Our target is a phosphoesterase from Thermococci. The site is made almost entirely of loops, which offer a partner nonpolar side chains, exposed backbone and some charged groups.

Here is the target sequence: MKVGVLSDTHIPKAYFPPQIFEFLKKRNVQYIIHAGDITSKEFLEKLEEVAPVIAVKGNMDRIDLPEEEKIEIGNFSILILHGHQFLSLNLDNLTYKALEEEVDILVFGHTHRPYYNVVRSYGREIILLNPGSPTLPRMSEPTFAILEVSNEDIDVHFYNVFSL

We start from this helical minibinder of 84 residues: RREELAAIYAAFAEIYRRGPVTDAEFEELKRRVQALEGAEDIEELEIYFLKHTLANFAMMLKARRNGSDDFDFTLEELEEFLAQ

The two are predicted to dock like this:
């Protein structure tokens, strides 16, 4: 199963390269996670044309969306939040939130920078994932991610928008 | 003009793959993006996307000269870049 992961798109203020839609379609993503700062309902509707979208509210969003969302994909539980709620987005705060919520994966946004880390804590293995921003990256390439979920594994793949 | 846009995308991708951007590459890409401004077959937001990437490169060059590998935009720095 393949899941597209986006964050911090800021449409219509920013430009969304249409090659991203084509890429997600060609990869047959079954769901899209959006970790917030979307920001238009029209853009969210365009993403829905590709696959069902699970979206959370970022600090710049005015659409009525949940602050957090917990979902299950395969045998894995995923928590999605934007991250603007934390005073500091650091390894300890993110890990503790994932442990408290008893999830395998925490997807977040806010920083506009891709982030991937696997943390072992309290006998748990936790993936911390920020897909970055495909439109307004900060000191990084413009990115999004795809999760490949099997019964036993999750693989995270980052994509540079300039290389699609 | 769409061919030049695609060539600029390829150049940006190569810089991110090879790292880091050089001063000469930055100045050349800056000129190439400027030459696309006002093109009939390219939207203003597409130019903004290219300029945002150039701003990222400019900040990376500045950070390396100052001995830092991690550096956010300040509003002043972005405004200075866009004023050129």

The binder's first helix lies against target F162, its third runs from target Y15 to M139, and the loop after it reaches target R138. Every structure and outcome here comes from computation, not from experimental measurement.

## Round 1: Y16F/N56R

Binder Y16 touches target S140, E141 and F162 and hydrogen-bonds to the S140 backbone, while N56 bonds to the backbone of target P137 and M139. All told, the Y16F/N56R variant is predicted to bind far more weakly, so we keep the starting design. No reliable binding geometry emerges. Arginine may be too long to replace asparagine's close backbone bonds, though we cannot separate the mutations.

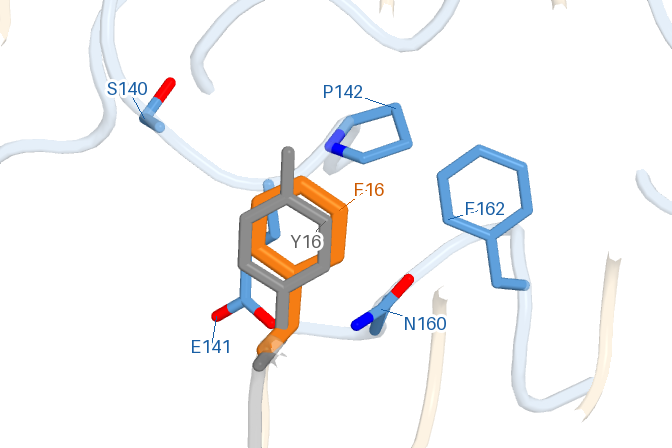
Y16F is overlaid on the earlier pose near target S140 and F162, with the old side chain gray, the new one orange and target residues blue. Throughout, dashed lines are the polar contacts of just the one model drawn; some don't hold up in repeat predictions, and the text doesn't count them.

## Round 2: Y16D/L45V

Now Y16 becomes aspartate, and binder L45, which rests against target Y15, becomes valine. The predicted verdict on Y16D/L45V is greatly reduced binding. The binder's placement is uncertain, but both mutations remove nonpolar surface, and a carboxylate probably sits poorly beside target E141.

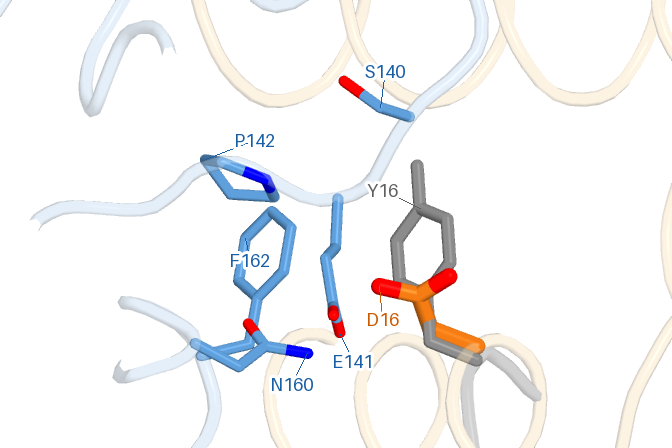
Y16D is overlaid on the earlier pose beside target S140, E141 and F162.

## Round 3: M59I/M60N

Binder M60 leans on target M139, which its neighbour M59 only grazes. Against the running best, the M59I/M60N variant loses on predicted affinity. The binder shifts, with I59 meeting target M139 and N60 making no lasting contact. Isoleucine apparently cannot make up for a short, polar residue next door.

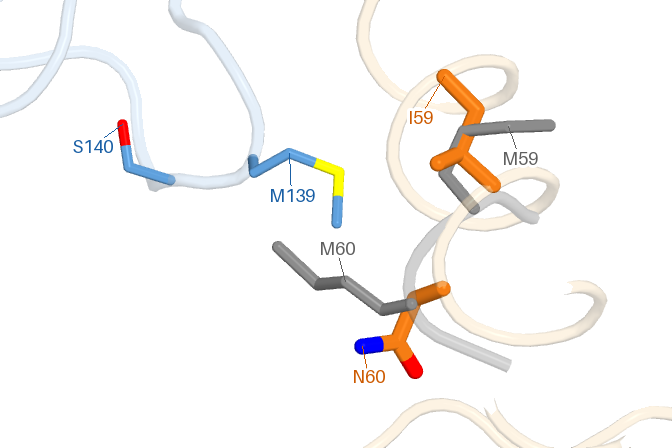
M59I and M60N appear with target M139 and S140.

## Round 4: F49L/F73R

Binder F49 sits among target Y15, P17, T135, P142 and F162, and F73 hydrogen-bonds through its backbone to target R138. With F49L/F73R in place, binding is expected to fall far below the running best. The complex cannot be modelled reliably. Leucine may underfill the ring's space, and the new arginine may repel target R138.

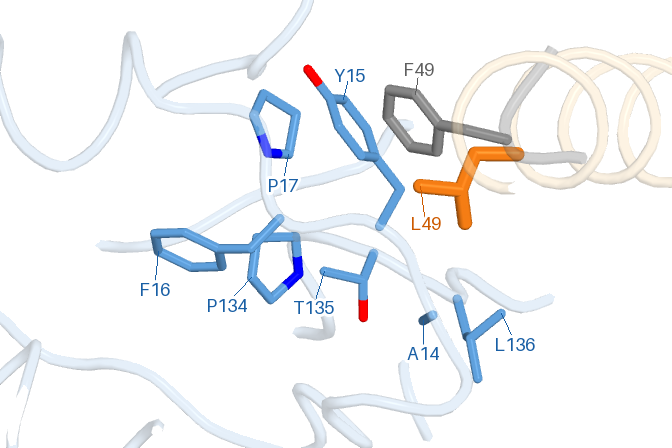
F49L is overlaid on the earlier pose among target Y15, P17 and T135.

## Round 5: F12R/E43P

Binder F12 lies against target F162, while E43, in a loop, brushes target Y15. Basically, F12R/E43P pushes predicted binding sharply downward. We get no trustworthy structure, but a charge replacing an aromatic ring, or a proline constraining the loop, could be responsible.

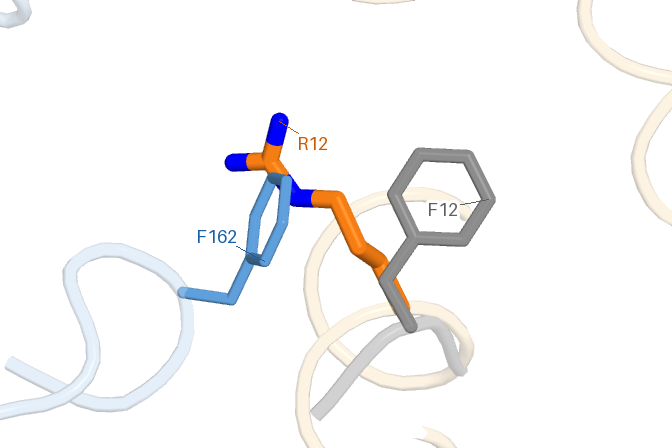
F12R is overlaid on the earlier pose next to target F162.

## Round 6: F49L/F71V

Here leucine at the central position 49 comes with a mutation of binder F71, a loop residue touching target M139. All told, the F49L/F71V variant is expected to bind much more weakly. It has no clear docking position, plausibly because smaller side chains leave gaps where both rings were.

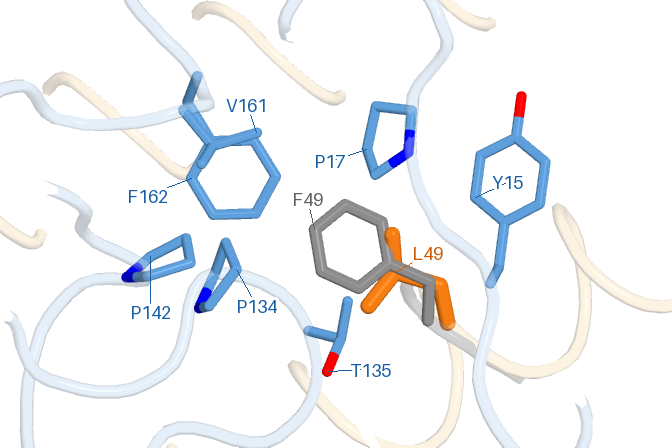
F49L is overlaid on the earlier pose with target Y15, P142 and F162.

## Round 7: F49E/F71Y

At the same positions, F49 becomes glutamate and F71, beside target M139, gains a hydroxyl. The computed verdict on F49E/F71Y is greatly reduced binding, so the starting design still stands. The arrangement is unresolved. Burying a charge among the target's rings and prolines is a likely cost, although F71Y may contribute.

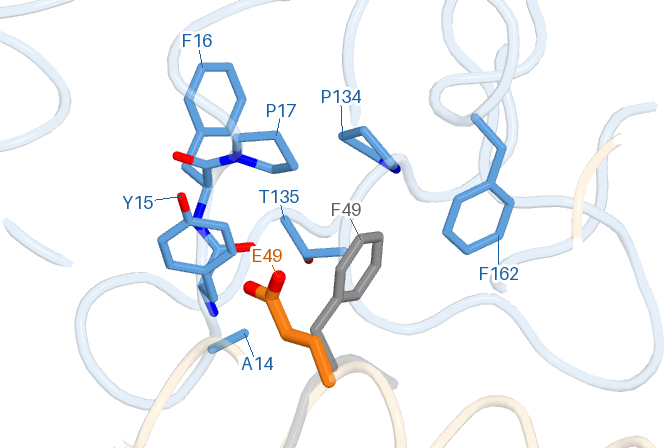
F49E is overlaid on the earlier pose among target Y15, P17 and F162.

## Round 8: F12Y/H52F

Binder F12 contacts target F162. H52, on the third helix, lies over target L136 and P137 and hydrogen-bonds to the P137 backbone. Against the running best, the F12Y/H52F variant wins on predicted affinity, and we carry both mutations forward.

Y12 still meets target F162. F52 gives up the hydrogen bond but stays against target L136 and P137, and binder L75 now reaches L136 too. A leucine and proline surface plausibly prefers phenylalanine to the more polar histidine, which costs more to strip of water. Still, neither mutation can take the credit alone.

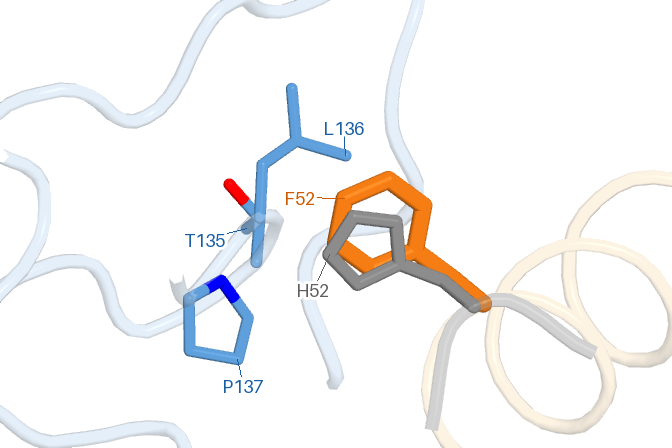
H52F appears with target T135, L136 and P137.

## Round 9: Y48R/L75A

Binder Y48 skims target K13 and L136, while L75, on the fourth helix, contacts target H112 and L136. Once we make Y48R/L75A, binding is expected to drop steeply from the new running best. Neither replacement holds a contact. Alanine is probably too short, and arginine may be unwelcome near target K13.

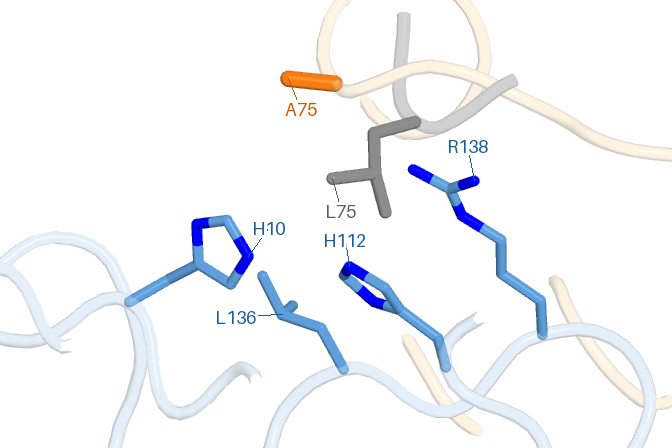
L75A appears with target H112, L136 and R138.

## Round 10: F49Y/T74S

Binder F49 occupies its pocket between target Y15 and F162, and T74 has just a glancing contact with target R138. Basically, F49Y/T74S pushes modelled binding far downward.

Y49 gains a hydrogen bond to the target P134 backbone but loses target P142 and V161. S74 makes no steady contact, binder F73 loses its bond to target R138, and binder L75 leaves target L136. The cost may lie in a loosened binder loop, which the new bond does not offset.

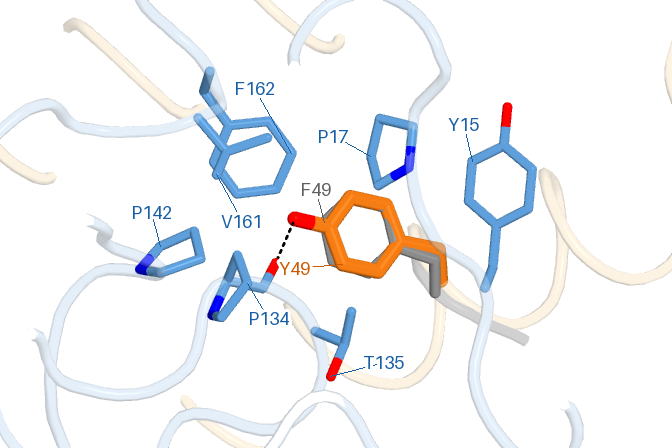
F49Y appears with target P134, P142 and V161.

## Round 11: L45G/L75A

Binder L45 covers target Y15, and L75 meets target H112 and L136. All told, the L45G/L75A variant is predicted to bind more weakly. G45 hardly reaches Y15, and A75 falls out of contact. Binder E46 also loses its bond to target Y15, while F73 loses its bond to target R138 and its contact with M139. These leucines seem to help hold their neighbours in place.

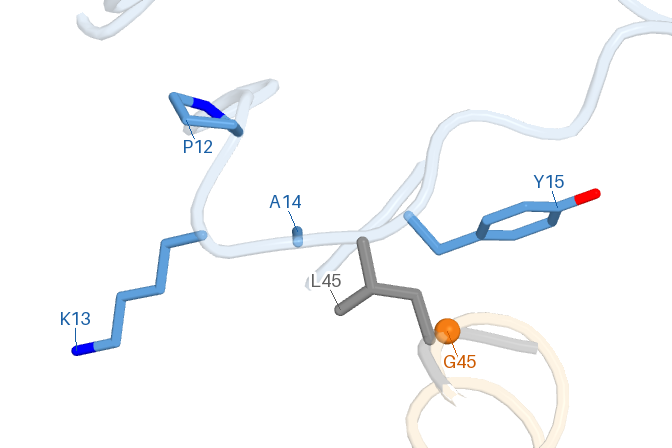
L45G appears with target A14 and Y15.

## Round 12: E46T/M59I

Binder E46 touches and hydrogen-bonds to target Y15, and M59 now rests on target M139. The predicted verdict on E46T/M59I is much weaker binding. There is no dependable structure to inspect. Threonine may be too short to keep the bond, but M59I has appeared in a weaker variant before.

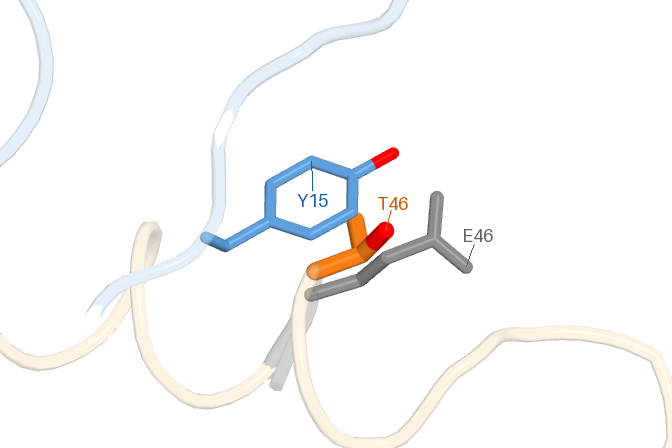
E46T is overlaid on the earlier pose beside target Y15.

## Round 13: F49L/F73M

The pocket residue F49 changes along with binder F73, which contacts target R138 and M139. Against the running best, the F49L/F73M variant loses heavily on computed affinity. Its placement is uncertain. Leucine at 49 has now fared badly with three different partners, which suggests that the pocket wants a ring.

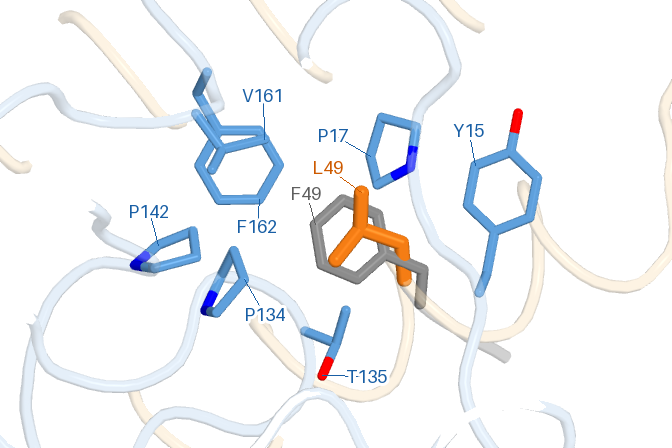
F49L is overlaid on the earlier pose among target P17, T135 and F162.

## Round 14: L45V/T53K

Along the binder's third helix, L45 meets target Y15 and T53 meets target F162. Once L45V/T53K is introduced, binding is expected to decrease greatly relative to the running best. No convincing complex forms in the prediction. Lysine may crowd F162, while valine has less reach than leucine and is less suited to a helix.

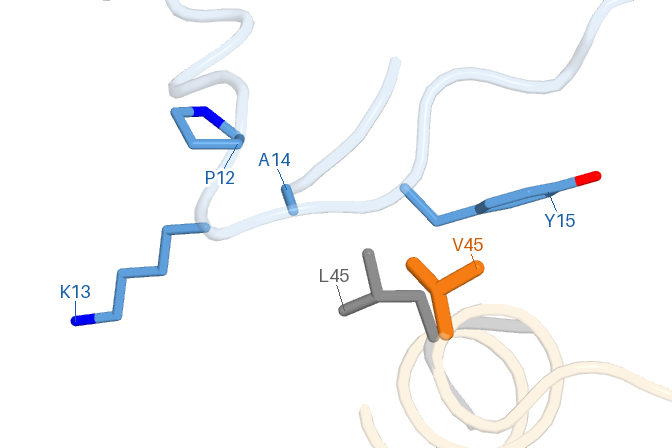
L45V is overlaid on the earlier pose near target A14 and Y15.

## Round 15: Y16F/F49Y

Binder Y16 loses the hydroxyl available for its bond to the target S140 backbone, while F49, between target Y15 and F162, gains one. Basically, Y16F/F49Y pushes predicted binding upward, and both mutations join the running best.

F16 keeps target S140, E141 and F162 without the hydrogen bond, and Y49 again bonds to the target P134 backbone. Perhaps the ring is what matters at 16, while the hydroxyl at 49 satisfies a buried backbone group. Notice that each mutation appeared earlier in a much weaker variant. That casts suspicion on their partners, N56R and T74S, although these two may also depend on each other.

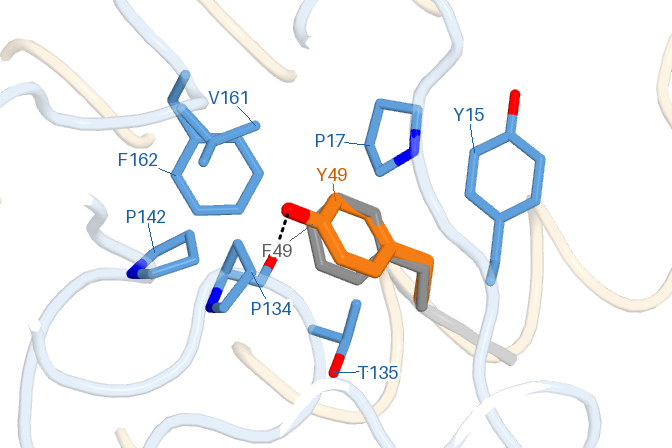
F49Y appears with target Y15, P134 and F162.

## Round 16: L75P/L78A

On the binder's fourth helix, L75 touches target H112 and L78 touches target R138. All told, the L75P/L78A variant is predicted to bind far more weakly. P75 keeps its contact, but A78 does not, and the binder shifts. Binder D72 loses its salt bridge to target R138, and M59 and F73 leave target M139. Proline may distort the helix while alanine removes support from R138.

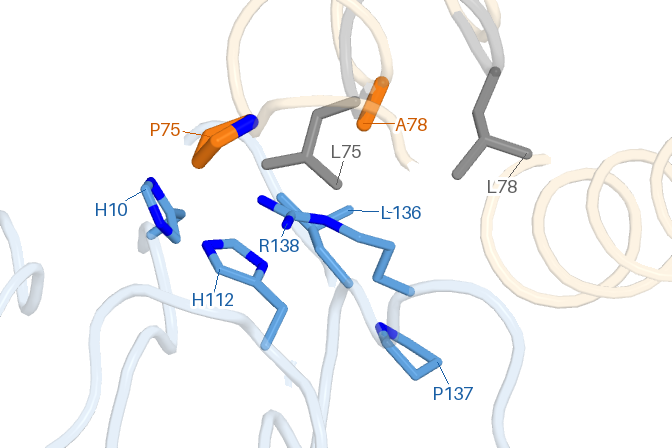
L75P and L78A appear with target H112, L136 and R138.

## What this target wants

The best design overall carries F12Y/Y16F/F49Y/H52F and is predicted to bind far better than the start.

Here is its sequence: RREELAAIYAAYAEIFRRGPVTDAEFEELKRRVQALEGAEDIEELEIYYLKFTLANFAMMLKARRNGSDDFDFTLEELEEFLAQ

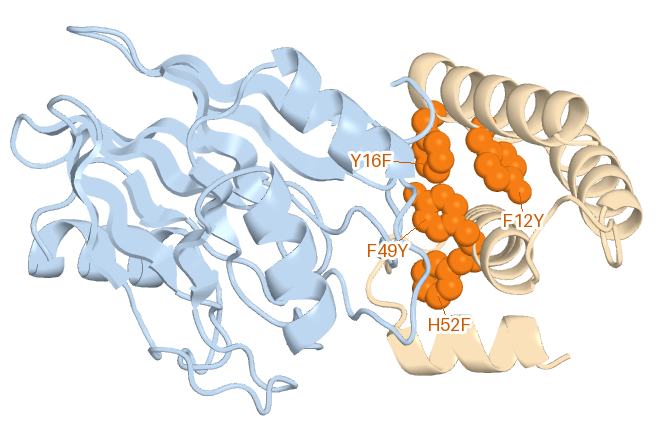
The whole complex shows the target in pale blue and the binder in pale orange, with F12Y, Y16F, F49Y and H52F as orange spheres.

The predictions favor an aromatic centre on the binder: rings at 12 and 16 around target F162, phenylalanine at 52 over target L136 and P137, and a ring at 49, where tyrosine reaches the target P134 backbone and does well alongside binder F16.

Around that centre, they favor keeping binder L45 and E46 on target Y15, a compact T53 against target F162, and N56 bonded to the target backbone. Binder M59, M60, F71 and F73 give target M139 nonpolar company, binder D72, L78 and the F73 backbone hold target R138, and binder L75 covers target H112.

They disfavor new charges in the centre, smaller nonpolar side chains, and disturbance of the binder's loop and helix near target R138. Because the mutations come in pairs, each of these single-position preferences remains an inference.